The binder covered a patch on a DUF1488 domain-containing protein from Alphaproteobacteria, formed by a loop near the N-terminus and by two strands with a short turn between them. This surface offered a proline, a tyrosine and an alanine for nonpolar contact, along with exposed backbone and acidic side chains.

Target sequence: MIEFPNHSRSYDRTRRAVRFWGYDSAMEASFFIDEGALRRIQPDAPPDESGFLTAFDSNRDRICAAAARLYVRGSRGSYDLVAANF

Starting design, a helical minibinder of 67 residues: MSLYEEIQELIEELRELLKRPISERNREMYRRYLRIDISEDDSEKDLRFYVRMFRELIELVREDIAQ

Co-folded model of the target and the binder:
């Protein structure tokens, strides 16, 4: 089962998404939640980097639950969360 | 010994193992784990997860060193 003990996250300007990490035992996976998903989750968030990071932090448990549903062991090292996942 | 102290001991063991000859790509991958921000104030659940994670990671690195 993938877990999200690492509370760090960063804004990726190229991807226009917030990156965070999950761990399936010793296997690290990267997750990217795009701005569209963050706007669906929190429509009143300011549409800038700081606003998206705040939207992520305020909704972390919901976002990690969605990431866990998307995760498939051994499939990929990286996953994209989009508005359709919420 | 606390969970946090056990994690710090495992991190030190990993750091020593990463001095051994392994591919630089793999060494860099394992080093990302040394950069995880782990706090004494993390939940017991998360600290227990880190203990298991680092124990397994150390086993993987030892296998990598052996072959």
């Amino acid at each position: 089962m993938i877990e999200f003990p690492n509370h760090s996250r960063s804004y990726d300007r190229t991807r226009r998404a917030v990156r965070f990490w999950g761990y399936d035992s010793a296997m690290e996976a990267s997750f990217f939640i795009d701005e569209g998903a963050l706007r669906r989750i929190q429509p009143d968030a300011p549409p800038d980097e700081s606003g998206f990071l705040t939207a992520f932090d305020s909704n972390r448990d919901r976002i990690c639950a969605a990431a866990a549903r998307l995760y498939v062991r051994g499939s990929r090292g990286s996953y994209d969360l989009v508005a359709a996942n919420f | 010994m606390s969970l946090y102290e056990e994690i710090q001991e495992l991190i030190e063991e990993l750091r020593e193992l990463l001095k051994r000859p392994i591919s630089e790509r793999n060494r860099e991958m394992y080093r990302r784990y040394l950069r995880i921000d782990i706090s004494e104030d993390d939940s017991e659940k998360d600290l227990r997860f880190y203990v298991r994670m680092f124990r397994e990671l150390i086993e993987l690195v030892r296998e990598d060193i052996a072959q």

At the start, the binder's third helix lay across target P5, Y23 and A26, using D46, F49, Y50, M53 and L57. On the same helix, K45 formed a salt bridge with target E3, and E56 hydrogen-bonded to target S25. The second helix brought R32 and Y33 to the region around target E28, and I36 in the following loop rested against target N6 and Y23.

All structures and shifts in binding described here came from computation, with none measured in an experiment. Each trial made one mutation in the best design so far, the incumbent, and was judged against it.

## Trial 1: F49L

F49L, in the third helix, gave a predicted loss of affinity. The phenylalanine had touched target E3, P5 and Y23, whereas leucine kept E3 and P5 but no longer reached Y23. Binder M53 also lost contact with target A26. Leucine may have fitted this site less well, although the contact changes alone did not establish the cause. The starting design remained the incumbent.

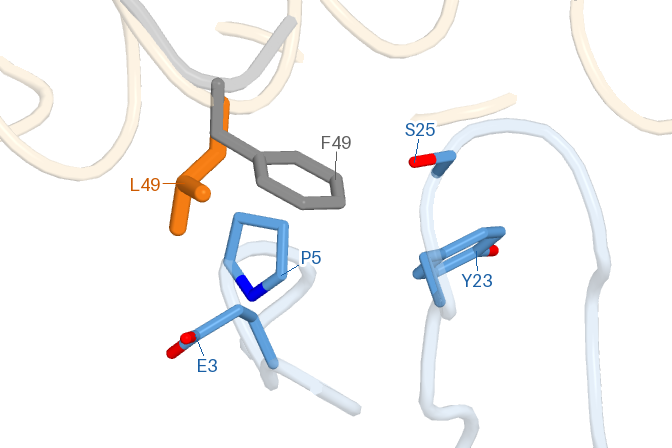
F49L is shown with target E3, P5, Y23 and S25, with the old side chain in gray, the new one in orange and the target's residues in blue. Each close-up shows one of several predicted models, with close polar atoms joined by dashes; the discussion ignores those that don't recur across predictions.

## Trial 2: D46L

With D46L, the modelled interface deteriorated sharply. The aspartate on the third helix had rested against target P5, but leucine found no lasting partner. Other contacts shifted too. Binder R32 gained target W21 and a backbone hydrogen bond with N6, while binder I36 exchanged target Y23 for P5. Binder Y33 lost its bond to the target E28 backbone, and binder F49 came away from target P5. Such scattered changes suggested that the whole binder had settled into a less favorable position.

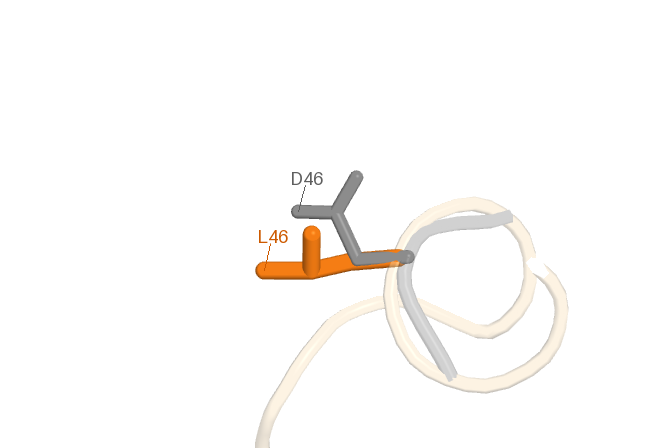
D46L is shown with the old binder laid onto the new pose and no target residue near enough to draw.

## Trial 3: D37L

The loop mutation D37L was expected to reduce affinity greatly. The aspartate had only grazed target S8, yet with leucine there the binder could not be placed reliably. So faint a contact did not explain the result. Aspartate often supports turns, so one possibility was that it helped shape the loop carrying binder I36.

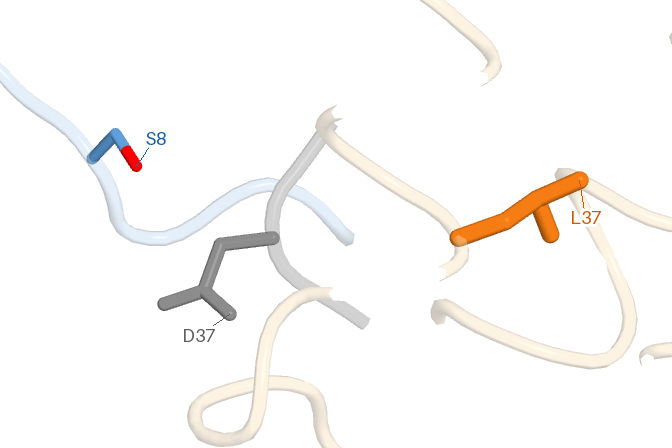
D37L appears beside target S8, with the variant laid onto the earlier design's pose.

## Trial 4: Y50H

A large predicted loss followed Y50H. From the third helix, the tyrosine had leaned on target P5 and hydrogen-bonded to the backbone of P5 and N6. The histidine variant had no dependable binding geometry, so its contacts could not be read. Histidine is shorter and more polar, and it probably could neither reach the same backbone groups nor cover the proline as well.

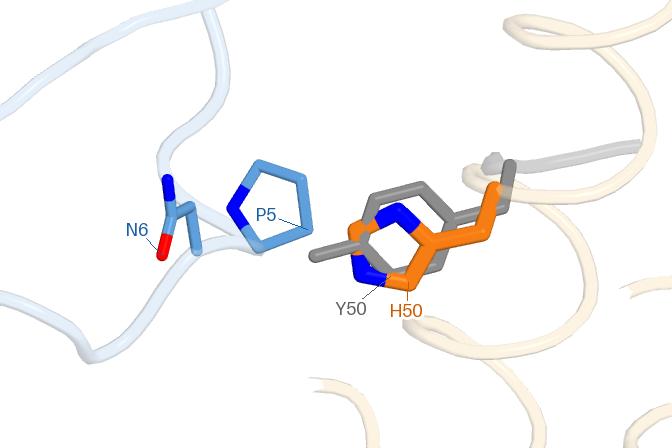
Y50H is shown next to target P5 and N6.

## Trial 5: F49M

F49M made the modelled interface much worse. Methionine preserved the phenylalanine's contacts with target E3 and P5 and gave up Y23. Elsewhere, binder R52 formed a salt bridge with target E3, and binder M53 moved from target A26 to S25. This mixture of gains and losses did not account for so large a decline, though a flexible methionine may have been costly to hold in place.

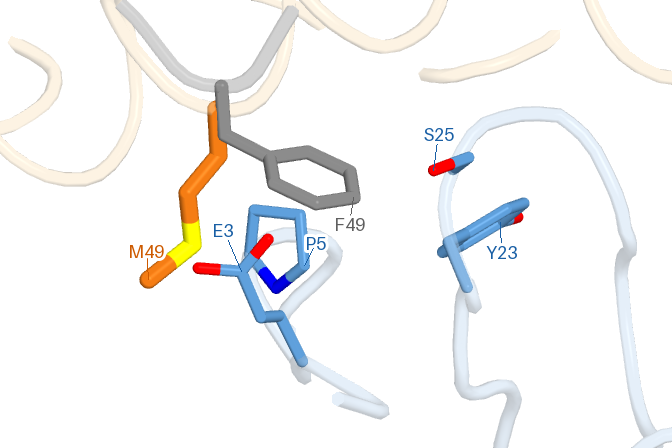
F49M is drawn among target E3, P5, Y23 and S25.

## Trial 6: Y33R

Y33R, on the second helix, was expected to reduce affinity. The tyrosine had lain against target Y23, A26 and E28 while hydrogen-bonding to the backbone of the latter two. Arginine kept the bond to A26 and made a salt bridge with E28, but the ring's packing and the other backbone bond disappeared. Binder M53 also left target A26. The new charge pair apparently did not make up for the ring, perhaps because binder R32 already paired with that glutamate.

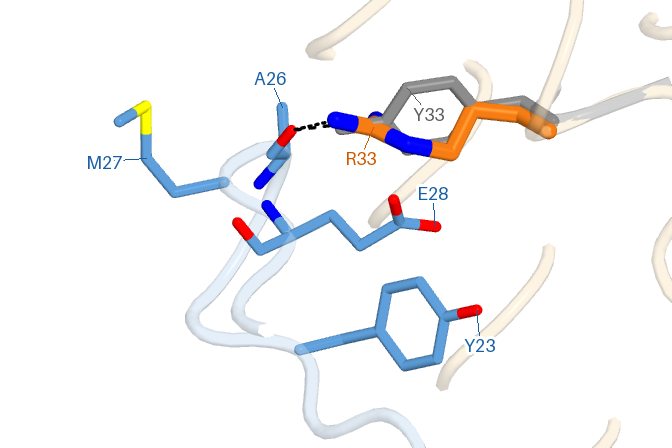
Y33R is shown alongside target Y23, A26, M27 and E28.

## Trial 7: M53N

Predicted affinity fell steeply with M53N. The methionine had extended from the third helix to target Y23 and A26, and the asparagine variant yielded no trustworthy placement. A short, polar amide was probably a poor match for an aromatic ring and a methyl group, since burying it would remove water without supplying good hydrogen-bond partners.

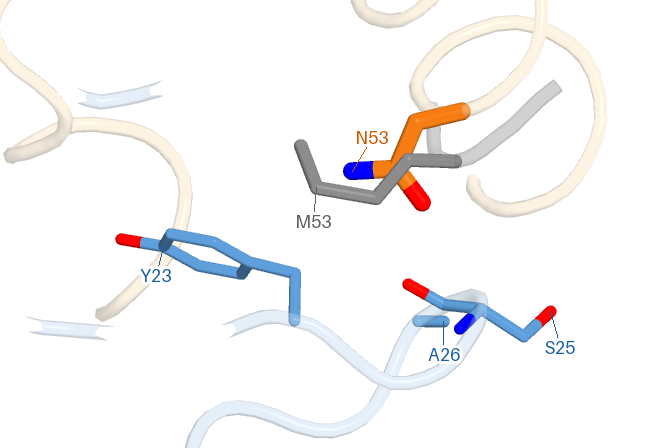
M53N appears with target Y23, S25 and A26.

## Trial 8: D46S

D46S brought a large predicted loss. Serine only brushed target P5, where aspartate had sat firmly against it. Binder R32 added packing against target E28, while binder M53 lost target A26. Because both a larger nonpolar residue and a smaller polar one had fared badly, the position seemed to need aspartate's particular reach or charge.

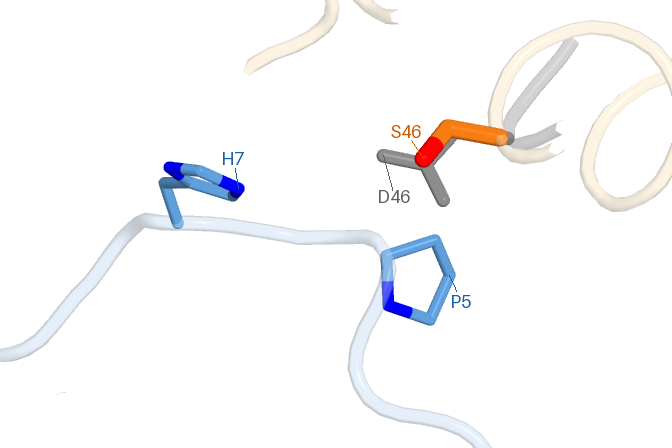
D46S is shown near target P5 and H7.

## Trial 9: M53I

M53I was expected to weaken binding severely. In place of methionine's contacts with target Y23 and A26, there was no well-defined arrangement to inspect. Taken with the asparagine result, this suggested that nonpolar character was insufficient. Both replacements were shorter and branched, and the site may have required a long, adaptable chain.

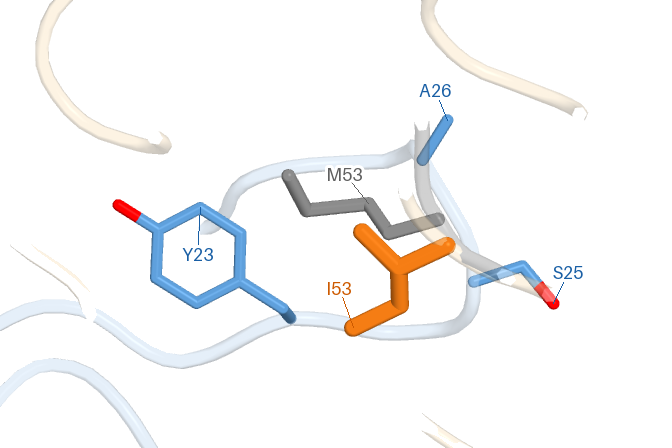
M53I is drawn beside target Y23, S25 and A26.

## Trial 10: F49E

The modelled interface deteriorated badly with F49E. The phenylalanine had met target E3, P5 and Y23, but the glutamate variant's position on the target was uncertain. A likely reason was that the mutation put a negative charge beside acidic E3 and over the nonpolar ring of P5.

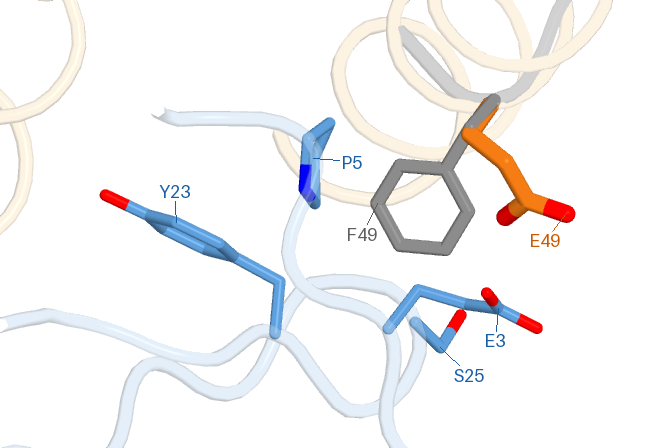
F49E is shown with target E3, P5, Y23 and S25, with the variant superimposed on the earlier design's pose.

## Trial 11: L57M

L57M produced a predicted loss. Leucine, farther along the third helix, had fitted against target A26, whereas methionine made only glancing contact. Alanine presents little surface, and the branched end of leucine may have covered it better than a slender, mobile chain could.

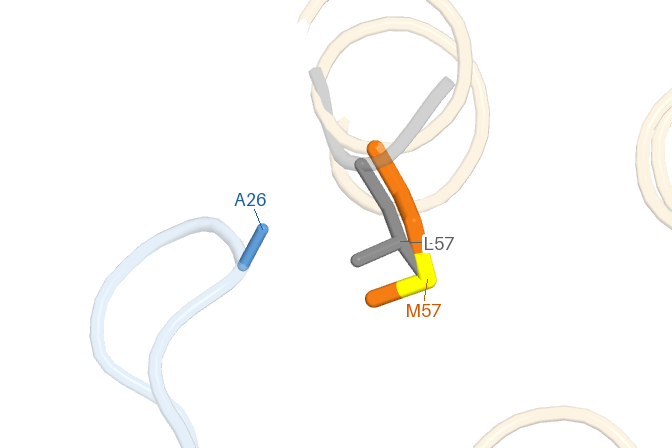
L57M appears next to target A26.

## Trial 12: L60P

L60P was expected to reduce affinity by a wide margin. Leucine had just skimmed target A26, and proline made no persistent contact. That difference seemed too small to be the cause. More plausibly, proline, which lacks a backbone amide hydrogen, disturbed the third helix, on which much of the interface depended. The starting design was still the incumbent.

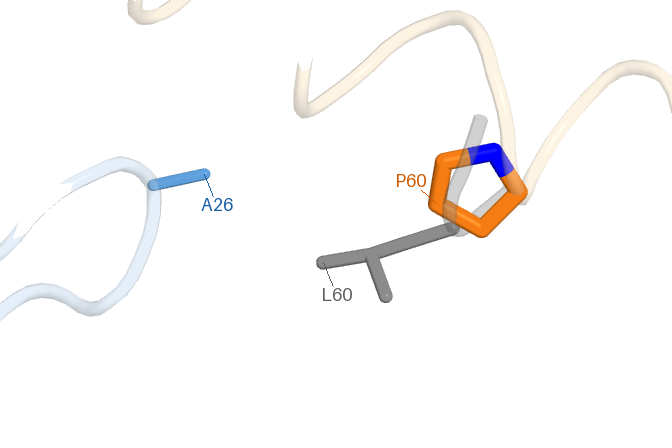
L60P is shown with target A26.

## Trial 13: F49V

F49V gave a predicted gain in affinity and was carried forward in the new incumbent. Valine retained contact with target E3 and P5 while losing Y23. Binder R52 gained a salt bridge with target E3, and binder M53 shifted from target A26 to S25.

The same changes had accompanied the large loss with F49M, so the contacts did not explain the gain, and the salt bridge alone could not be credited. Nor could the missing Y23 contact by itself explain the losses with leucine and methionine. Valine was the smallest of these nonpolar residues, and its compact shape may have let the helix sit more comfortably against the target's N-terminal loop.

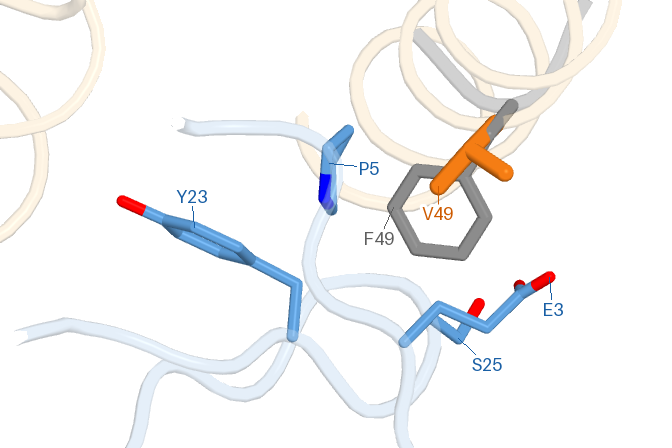
F49V is drawn with target E3, P5, Y23 and S25.

## Trial 14: D42Y

Added to the F49V incumbent, D42Y caused a large predicted loss and was dropped. The loop aspartate had made no sustained contact, whereas tyrosine reached target H7. Binder Y50 gained packing against target N6 but lost its hydrogen bond to the P5 backbone, and binder I36 parted from target N6. The added contact at the rim may have come at the expense of more useful ones nearby.

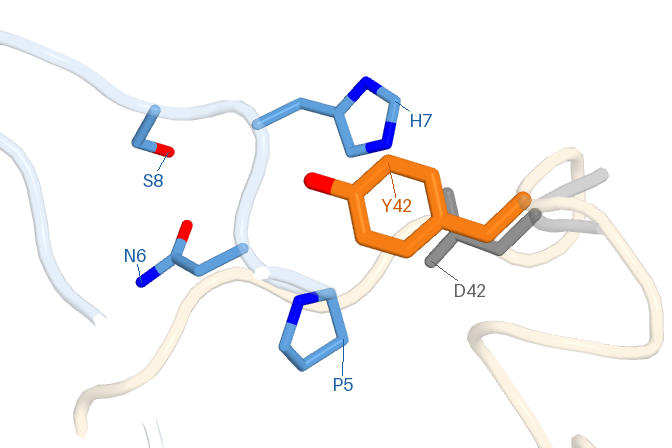
D42Y is shown by target P5, N6, H7 and S8.

## Trial 15: Y50W

With Y50W the modelled interface improved, and the mutation joined F49V in the incumbent. Tryptophan gave up the tyrosine's hydrogen bonds to the backbone of target P5 and N6, but spread its packing from P5 to N6 and Y23 as well. Binder M53 regained target A26 and released Y23, while binder I36 lost target N6. The broad indole, spanning loop and strand, apparently outweighed the lost bonds. Together with Y50H, this suggested that ring size and coverage mattered more here than hydrogen bonding.

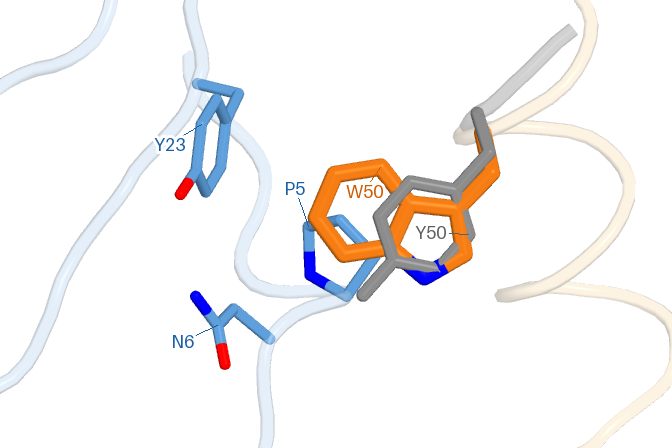
Y50W appears with target P5, N6 and Y23.

## Trial 16: D42Y

D42Y, now made alongside both F49V and Y50W, was expected to reduce affinity and was not kept. Unlike the aspartate, which had no regular target partner, tyrosine lay against target H7 and hydrogen-bonded to its backbone. The loss was milder than before, but these added contacts did not explain why there was a loss at all. In both backgrounds, aspartate may have helped organize the loop leading into the third helix.

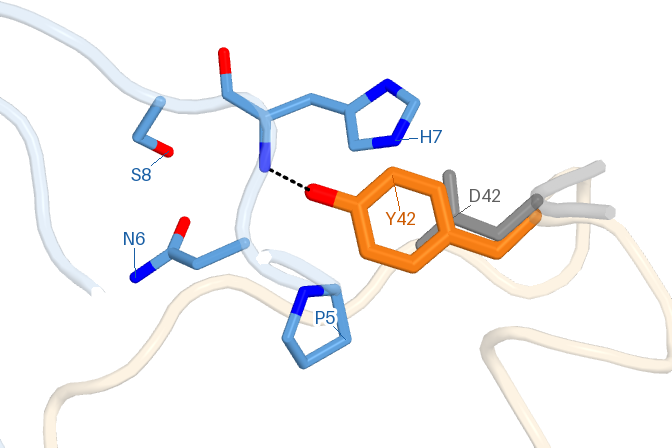
D42Y is drawn alongside target P5, N6, H7 and S8.

## The resulting design

The best design overall carried F49V and Y50W: MSLYEEIQELIEELRELLKRPISERNREMYRRYLRIDISEDDSEKDLRVWVRMFRELIELVREDIAQ

It was predicted to bind far better than the starting design, and its interface was modelled with confidence.

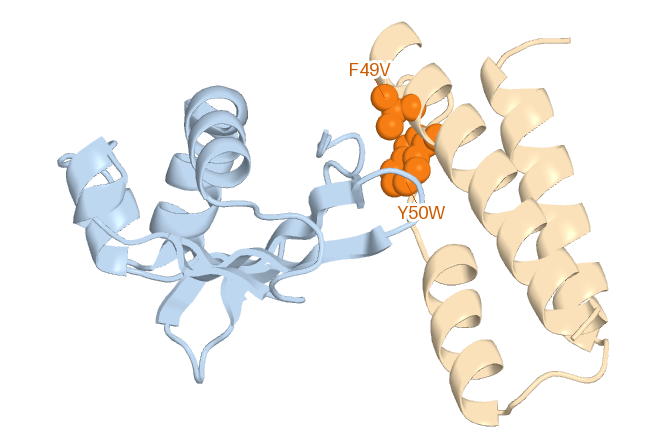
The whole final complex is shown with the target in pale blue, the binder in pale orange and the side chains changed by F49V and Y50W as orange spheres.

## What this target wants from a binder

The predictions favored a helix that covered target P5, Y23 and A26 with closely fitted, largely nonpolar side chains. Among the binder residues tried, that meant compact valine at 49 against target E3 and P5, and broad tryptophan at 50 across target P5, N6 and Y23. Methionine at 53 and leucine at 57 suited target A26. Tyrosine was preferred to arginine at 33, where it met target Y23 and bonded to the backbone of A26 and E28.

Polar contacts surrounded this center. Binder D46, favored over leucine and serine, touched target P5 and hydrogen-bonded to H7 in the final model. Binder R32 and R52 paired with target E28 and E3 respectively, and binder E56 bonded to target S25. Those three positions went untested, as did binder I36 against target Y23.

The predictions argued against an acid or a longer aliphatic chain at binder position 49, a small polar ring at 50, shorter branched residues at 53, and proline within the third helix. They also favored keeping the binder's loop aspartates, D37 and D42, whose replacement by bulkier, less polar residues lowered expected affinity even though they had little or no contact with the target.